# Mutating an antibody Fv against an AMP-binding enzyme C-terminal domain

The target was an AMP-binding enzyme C-terminal domain-containing protein from a marine sediment metagenome, possibly a single domain of it.

Target sequence: MDEDGYITIVDRTKDMIIVSGYKVFSVEVDDKLNKHPAIELCSTVGLPDPDRPGSEIVKLYVLLKKGFEASEETKTDILKFAQENLAKYKVPKIIEILEELPLTSIGKVDKKLLRNK

Starting antibody Fv: VH: EVQLQESGPSLVKPSQTLSLTCSVTGDAVTIYLWSWIRKFPGNKLEYMGYINPKGKLYYHPSLKSRISITRDTSKNQYYLQLNSVTTEDTATYYCARGNLDYWGQGTSVTVSS VL: DIVLTQSPATLSVTPGDSVSLSCRASQSVRIHLHWYQQKSHESPRLLIKYIVILESGIPSRFSGSGSGTDFTLSINSVETEDFGMYFCQQDKTDPTTFGGGTKLEIK

Backbone model:
């Protein structure tokens, strides 16, 4: 499923979100949403859905590019972009803008730290 | 693909206004933050300022009294004006996208009598 | 203003050598430290953002490390196309500032 004909290997238990029985791979959501003009980095995680045991809701953490404001207008614009580029069940229900994201030594967002918030 | 190209005079006399244009292709100038940077002789880089998608401006404090950044969305261009130049403003001027991931080719400006 | 001090000013190496370039900030910039390459007669090119993140299209022989005030750009097995100027840049605190650069040149 990548441009080189390789299947990208992901840790499915840590990078997969279950939304009402559908599988959402956080890497796919992150890759698509990083194309938004205001997003410098983003990271998608699943949170337990309090209304549906065994299901998760999609949460997006965002680091904005310099000069963009952390406002509800910005979150609304990112949400619109997500709706235009993702299947409905993959669209983040929660968007949180942070001043920095935790990074691993190899340049990836540390989703483990984000899940533990 | 985003491309930026600077244009303007290569020679400006002291006390005059330096005016530069950045022409942007591949992206709308209204979507991103757009910056001006200059490189002095001796390889010193100075960030001059930006204009953001809503038209909000930032100027380096040392330039604030002399600098103006504007845009024309119909031409997909943004502009630098630097008033009252001196020989110390001699530099290569770059336009760049706000996270500095795409830069123009640069234009050399000499301030001299 | 945050001062970024790069060392060494010049580094002379043979292709195939591995090198490290230093950038030190006068106060913490947290993760907001970025690296650029500028070859003769070219514009700066973003190599690494946020200390460690390789920009798309940049060869994997480039890597970054460090934290807070002390940062390193590493090039594993320098190639002939790597010679040129390298700058660090911070945008944690306005104004955005750049280091004075390290010139990587052929020995």
């Amino acid at each position: 499923m990548d441009e080189d004909g390789y299947i990208t290997i992901v840790d499915r238990t840590k990078d997969m979100i279950i939304v009402s029985g559908y599988k959402v791979f956080s890497v796919e959501v992150d890759d698509k949403l990083n194309k938004h003009p205001a997003i410098e980095l983003c990271s998608t995680v699943g949170l337990p859905d309090p209304d549906r045991p065994g299901s998760e809701i999609v949460k997006l953490y965002v680091l904005l590019k310099k000069g963009f404001e952390a406002s509800e207008e910005t979150k609304t614009d990112i949400l619109k972009f997500a709706q235009e580029n993702l299947a409905k069940y993959k669209v983040p229900k929660i968007i949180e803008i942070l001043e920095e994201l935790p990074l691993t030594s190899i340049g990836k967002v540390d989703k483990k730290l984000l899940r533990n918030k | 693909e985003v491309q930026l190209q600077e244009s303007g005079p290569s020679l400006v006399k002291p006390s005059q206004t330096l005016s530069l244009t950045c022409s942007v292709t591949g992206d709308a100038v209204t979507i991103y933050l757009w910056s001006w940077i200059r490189k002095f002789p001796g390889n010193k880089l100075e960030y001059m300022g930006y204009i953001n998608p809503k038209g909000k401006l930032y100027y380096h404090p040392s330039l604030k009294s002399r600098i103006s950044i504007t845009r024309d969305t119909s031409k997909n261009q943004y502009y630098l004006q630097l008033n009252s130049v001196t020989t110390e403003d001699t530099a290569t001027y770059y336009c760049a996208r706000g996270n500095l991931d795409y830069w123009g080719q640069g234009t050399s400006v000499t301030v001299s009598s | 203003d945050i001062v970024l001090t790069q060392s060494p000013a010049t580094l002379s190496v043979t292709p195939g050598d591995s090198v490290s370039l230093s950038c030190r900030a006068s106060q913490s910039v947290r993760i907001h430290l970025h690296w650029y390459q500028q070859k003769s007669h070219e514009s700066p090119r973003l190599l690494i953002k946020y200390i460690v993140i390789l920009e798309s299209g940049i060869p994997s022989r480039f890597s970054g490390s460090g934290s807070g005030t002390d940062f390193t750009l590493s090039i594993n097995s320098v190639e002939t196309e790597d010679f040129g100027m390298y700058f660090c840049q911070q945008d944690k605190t306005d104004p955005t500032t750049f280091g004075g650069g390290t010139k990587l040149e052929i020995k």

Residues are numbered sequentially along each chain, not by an antibody scheme. All structures and effects on binding described here were computed, and none was measured in a laboratory.

In the starting model, the heavy chain lay against target P37 and the target loop from K65 to E69. The light chain covered target strand residues E40, L41 and L63 and loop residues E100, L103 and G107, and also reached K66. Each step mutated the running best and was compared with it.

## Step 1: light-chain T96D

Light-chain T96D, in CDR-L3, was expected to enhance affinity and was kept. Threonine had made no steady target contact, whereas aspartate packed against target K66 and formed a salt bridge with it. This charge pairing probably outweighed the loss of a backbone hydrogen bond from light-chain D91 to the same lysine.

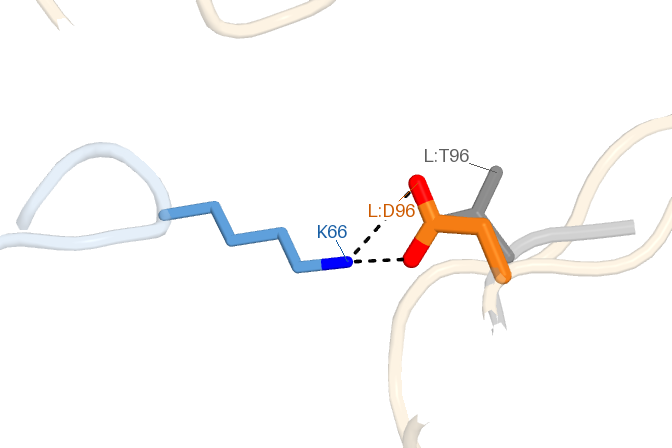
Light-chain T96D beside target K66, with the old side chain gray, the new one orange and the target blue. Each close-up shows one of several predicted models, with close polar atoms joined by dashes; the description keeps to bonds found in a majority of the models.

## Step 2: light-chain V52T

With light-chain V52T, in CDR-L2, the modelled interaction got much weaker, so valine stayed. Valine had rested against target L103 and G107, but the variant could not be placed reliably. Threonine is similar in shape, which suggests that its polar hydroxyl suited this nonpolar patch poorly.

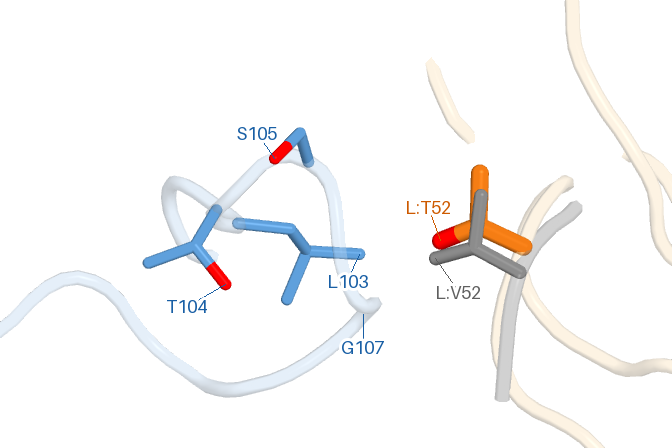
Light-chain V52T with target L103, T104, S105 and G107.

## Step 3: heavy-chain W34R

Heavy-chain W34R, in CDR-H1, was expected to help and joined the running best. Neither residue touched the target consistently, so the effect was presumably indirect. Heavy-chain N52 gained packing against target G67, and heavy-chain R97 no longer sat near the like charge of target K65.

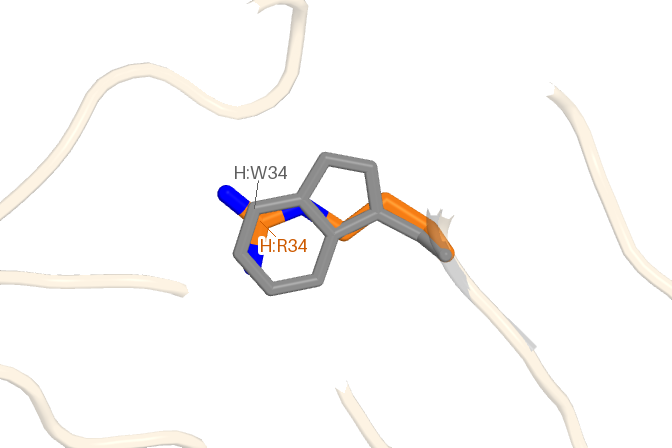
Heavy-chain W34R, with no target residue near enough to draw.

## Step 4: heavy-chain K54F

The CDR-H2 variant heavy-chain K54F was predicted to bind more weakly and was dropped. Lysine had formed a salt bridge with E73 on a target helix, which phenylalanine only grazed. An uncharged ring was probably a poor partner for this acidic surface.

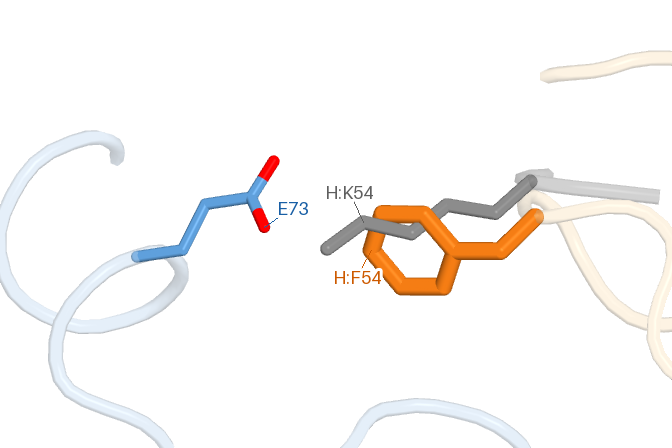
Heavy-chain K54F beside target E73.

## Step 5: heavy-chain K56R

Heavy-chain K56R, also in CDR-H2, left predicted affinity about the same and was not adopted. Lysine had only brushed target E69, while arginine formed a salt bridge with it. A new ion pair can yield little, perhaps because both charges must give up contact with water.

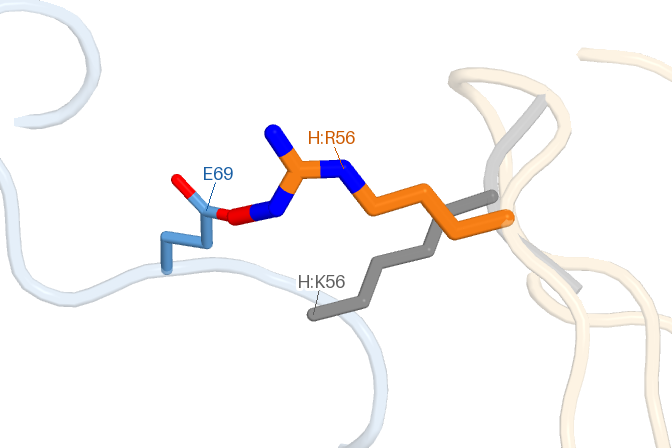
Heavy-chain K56R beside target E69.

## Step 6: heavy-chain L33E / light-chain I31M

Together, heavy-chain L33E / light-chain I31M were expected to enhance affinity, and both were carried forward. In CDR-H1, glutamate kept leucine's packing against target K66 and G67 and put a negative charge near the lysine. In CDR-L1, the longer methionine kept contact with target E100 and also reached L103.

Nearby, heavy-chain Y32 gained contact with target F68, and heavy-chain K54 paired with target E69. However, heavy-chain N52 lost its hold on target G67, and heavy-chain R97 again approached target K65. This step alone could not divide the credit.

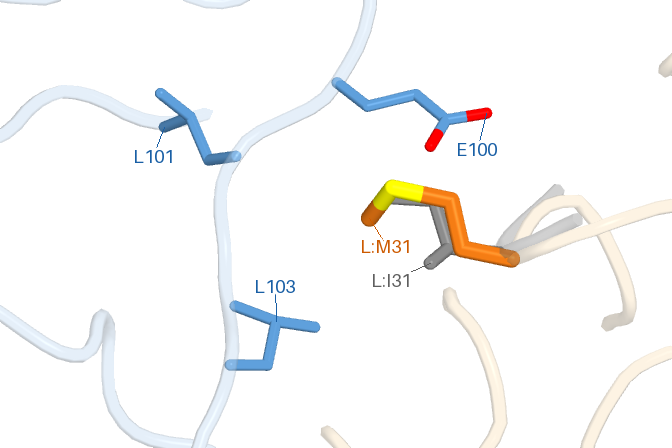
Light-chain I31M with target E100, L101 and L103.

## Step 7: heavy-chain Y32V

Heavy-chain Y32V, in CDR-H1, was expected to hurt, and tyrosine was retained. The ring had spanned target P37, K65 and F68, whereas valine touched G67 and F68. Neighbours gained hydrogen bonds, but heavy-chain K54 lost its salt bridge to target E69. Valine seemed too small to bridge the two target loops.

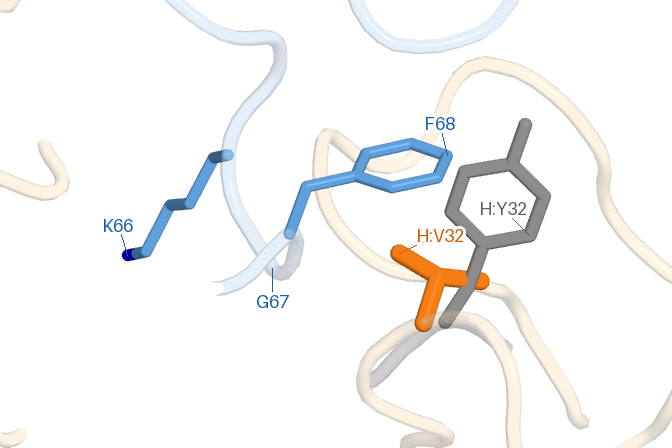
Heavy-chain Y32V with target K66, G67 and F68, the old binder overlaid on the new pose.

## Step 8: light-chain H32R

Light-chain H32R, in CDR-L1, strengthened the modelled interaction and was kept. Histidine's hydrogen bond to target E100 gave way to a glancing contact with target K66. Heavy-chain N99 gained a hydrogen bond to target E40, while light-chain D91 lost a salt bridge to target K66. These exchanges did not clearly explain the gain.

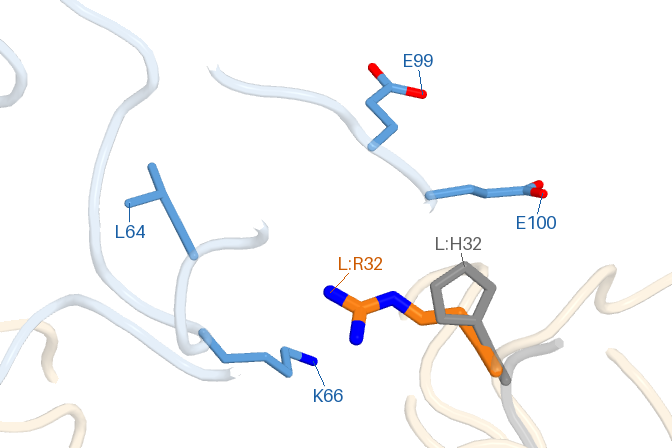
Light-chain H32R with target L64, K66, E99 and E100.

## Step 9: heavy-chain E33F

Heavy-chain E33F was expected to reduce affinity sharply and was discarded. Both residues packed against target K66 and G67, but glutamate by now also hydrogen-bonded to the G67 backbone. That bond disappeared, as did packing between heavy-chain N99 and target K65. Bulk apparently could not replace a polar, charged group.

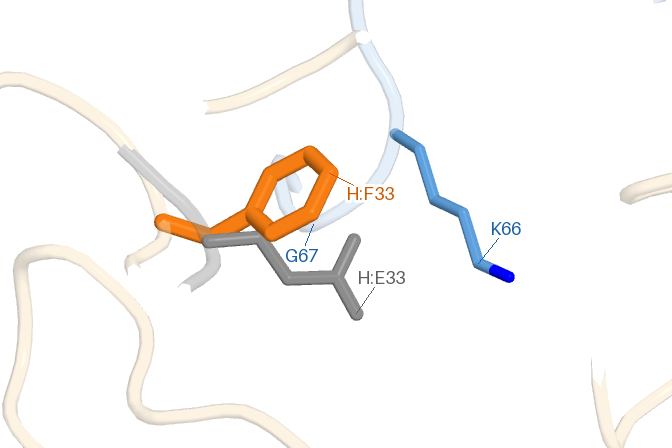
Heavy-chain E33F beside target K66 and G67.

## Step 10: heavy-chain R34W / light-chain V29I

The variant with heavy-chain R34W / light-chain V29I was predicted to bind more tightly and became the running best, undoing step 3. Neither position, in CDR-H1 and CDR-L1 respectively, had steady target contacts before or after, and heavy-chain N99 lost its hydrogen bond to target E40. The contacts left the gain unexplained, and neither mutation could be credited alone.

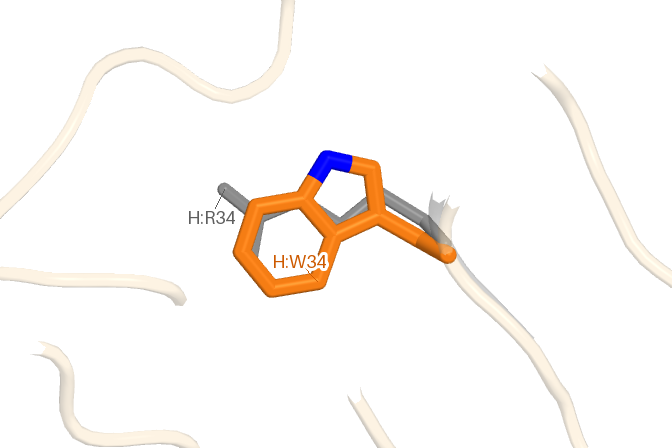
Heavy-chain R34W, with no target residue close enough to show.

## Step 11: light-chain Y50E

Light-chain Y50E, in CDR-L2, made the modelled interaction far weaker and was rejected. Tyrosine had lain across target E40, L41 and L63, and the variant had no dependable binding position. Glutamate probably both removed a broad packing surface and repelled target E40.

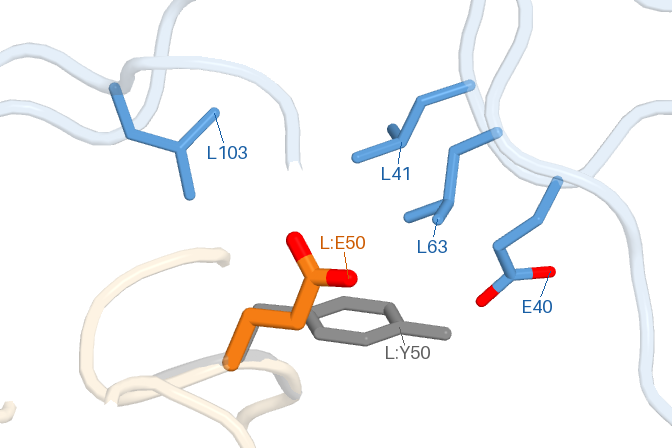
Light-chain Y50E with target E40, L41, L63 and L103, the variant overlaid on the earlier pose.

## Step 12: heavy-chain Y32R / light-chain M31F

Heavy-chain Y32R / light-chain M31F was expected to hurt greatly, so neither was kept. Arginine hydrogen-bonded to the target P37 backbone, but lost tyrosine's packing and brought positive charge near target K65. Phenylalanine retained methionine's contact with target E100 but not L103. Either mutation, or both, could have been responsible.

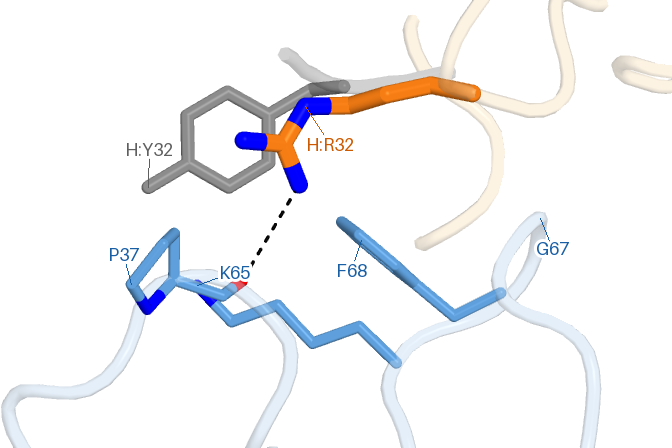
Heavy-chain Y32R with target P37, K65, G67 and F68.

## Step 13: heavy-chain N52W

Heavy-chain N52W, in CDR-H2, was expected to reduce affinity and was set aside. Asparagine had only skimmed target G67, while tryptophan packed against G67, F68 and E69. Yet heavy-chain E33 and N99 lost packing on that loop, and heavy-chain K54 lost its salt bridge. The large ring may have displaced more useful contacts than it added.

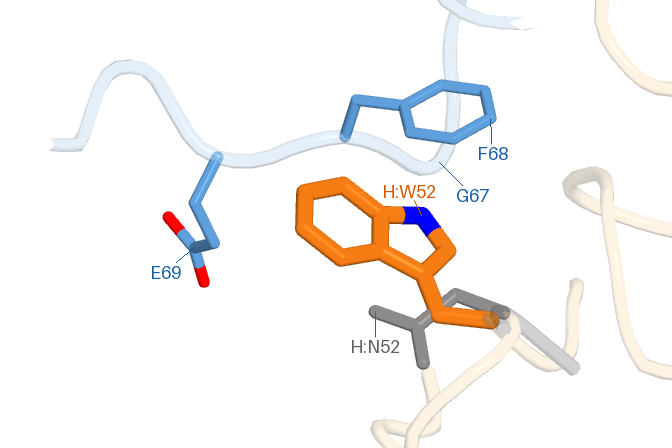
Heavy-chain N52W with target G67, F68 and E69.

## Step 14: light-chain R32G

With light-chain R32G, the antibody was predicted to bind much more weakly, so arginine remained. It had made only faint contacts with target L63, K66 and E99, and glycine made no steady ones. Such small losses hardly explained the outcome, though glycine may have loosened CDR-L1.

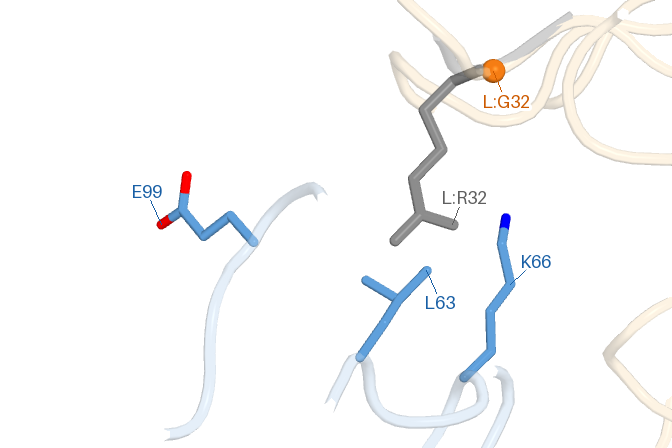
Light-chain R32G with target L63, K66 and E99.

## Step 15: heavy-chain E33L

Heavy-chain E33L, a return to the starting residue, was expected to hurt badly and was not kept. Leucine still packed against target K66 and G67, but the hydrogen bond to the G67 backbone vanished, along with the salt bridge from heavy-chain K54 to target E69. This single reversal supported a role for the glutamate from step 6, at least in this later design.

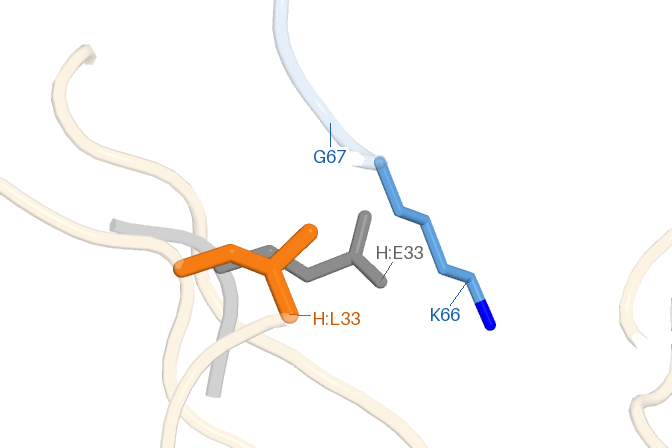
Heavy-chain E33L beside target K66 and G67.

## Step 16: heavy-chain E33L/N99R

The modelled interaction got much weaker with heavy-chain E33L/N99R, and the running best stood. In CDR-H3, asparagine had packed against target K65 and K66 and hydrogen-bonded to the K66 backbone, while arginine instead formed a salt bridge with target E40. Leucine touched only target K66. Since E33L alone had been very costly, this showed only that N99R did not rescue it.

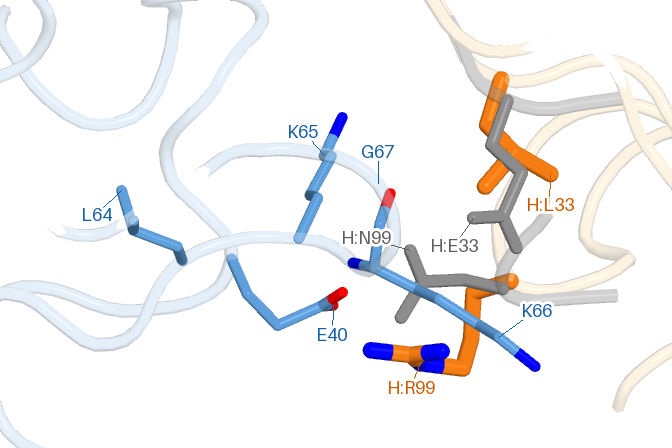
Heavy-chain E33L/N99R with target E40, L64, K65, K66 and G67.

## The final design

The best design came from step 10 and was predicted to bind far more tightly than the start, with a confidently modelled interface. It carried heavy-chain L33E and light-chain V29I/I31M/H32R/T96D.

Final sequence: VH: EVQLQESGPSLVKPSQTLSLTCSVTGDAVTIYEWSWIRKFPGNKLEYMGYINPKGKLYYHPSLKSRISITRDTSKNQYYLQLNSVTTEDTATYYCARGNLDYWGQGTSVTVSS VL: DIVLTQSPATLSVTPGDSVSLSCRASQSIRMRLHWYQQKSHESPRLLIKYIVILESGIPSRFSGSGSGTDFTLSINSVETEDFGMYFCQQDKTDPDTFGGGTKLEIK

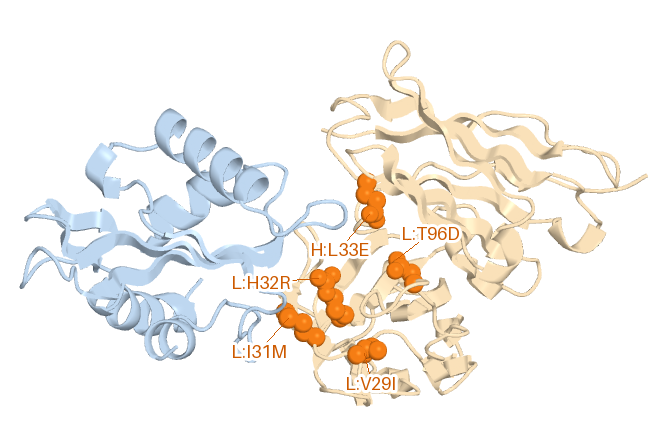
The whole final complex, with the target pale blue, the binder pale orange and side chains that differ from the start as orange spheres.

## What the predictions favored

Around target K66 and G67, the predictions favored acidic side chains: light-chain D96 for a salt bridge to the lysine, and heavy-chain E33 for packing and a hydrogen bond to the loop backbone. Target glutamates were met by positive charges, with heavy-chain K54 at E69, light-chain K49 at E40 and light-chain R30 at E100, although only K54 was tested.

Broad packing came from two aromatic rings, heavy-chain Y32 and light-chain Y50. Nonpolar light-chain M31, V52 and I53 covered the patch around target L103. At light-chain position 32, arginine was preferred to histidine or glycine despite its sparse contacts.

The models argued against shrinking or charging those tyrosines, adding polarity at light-chain 52, and placing large hydrophobic residues at heavy-chain 33, 52 or 54. Extra contacts alone did not ensure tighter predicted binding, especially when they displaced existing ones along the target's K65 to E69 loop.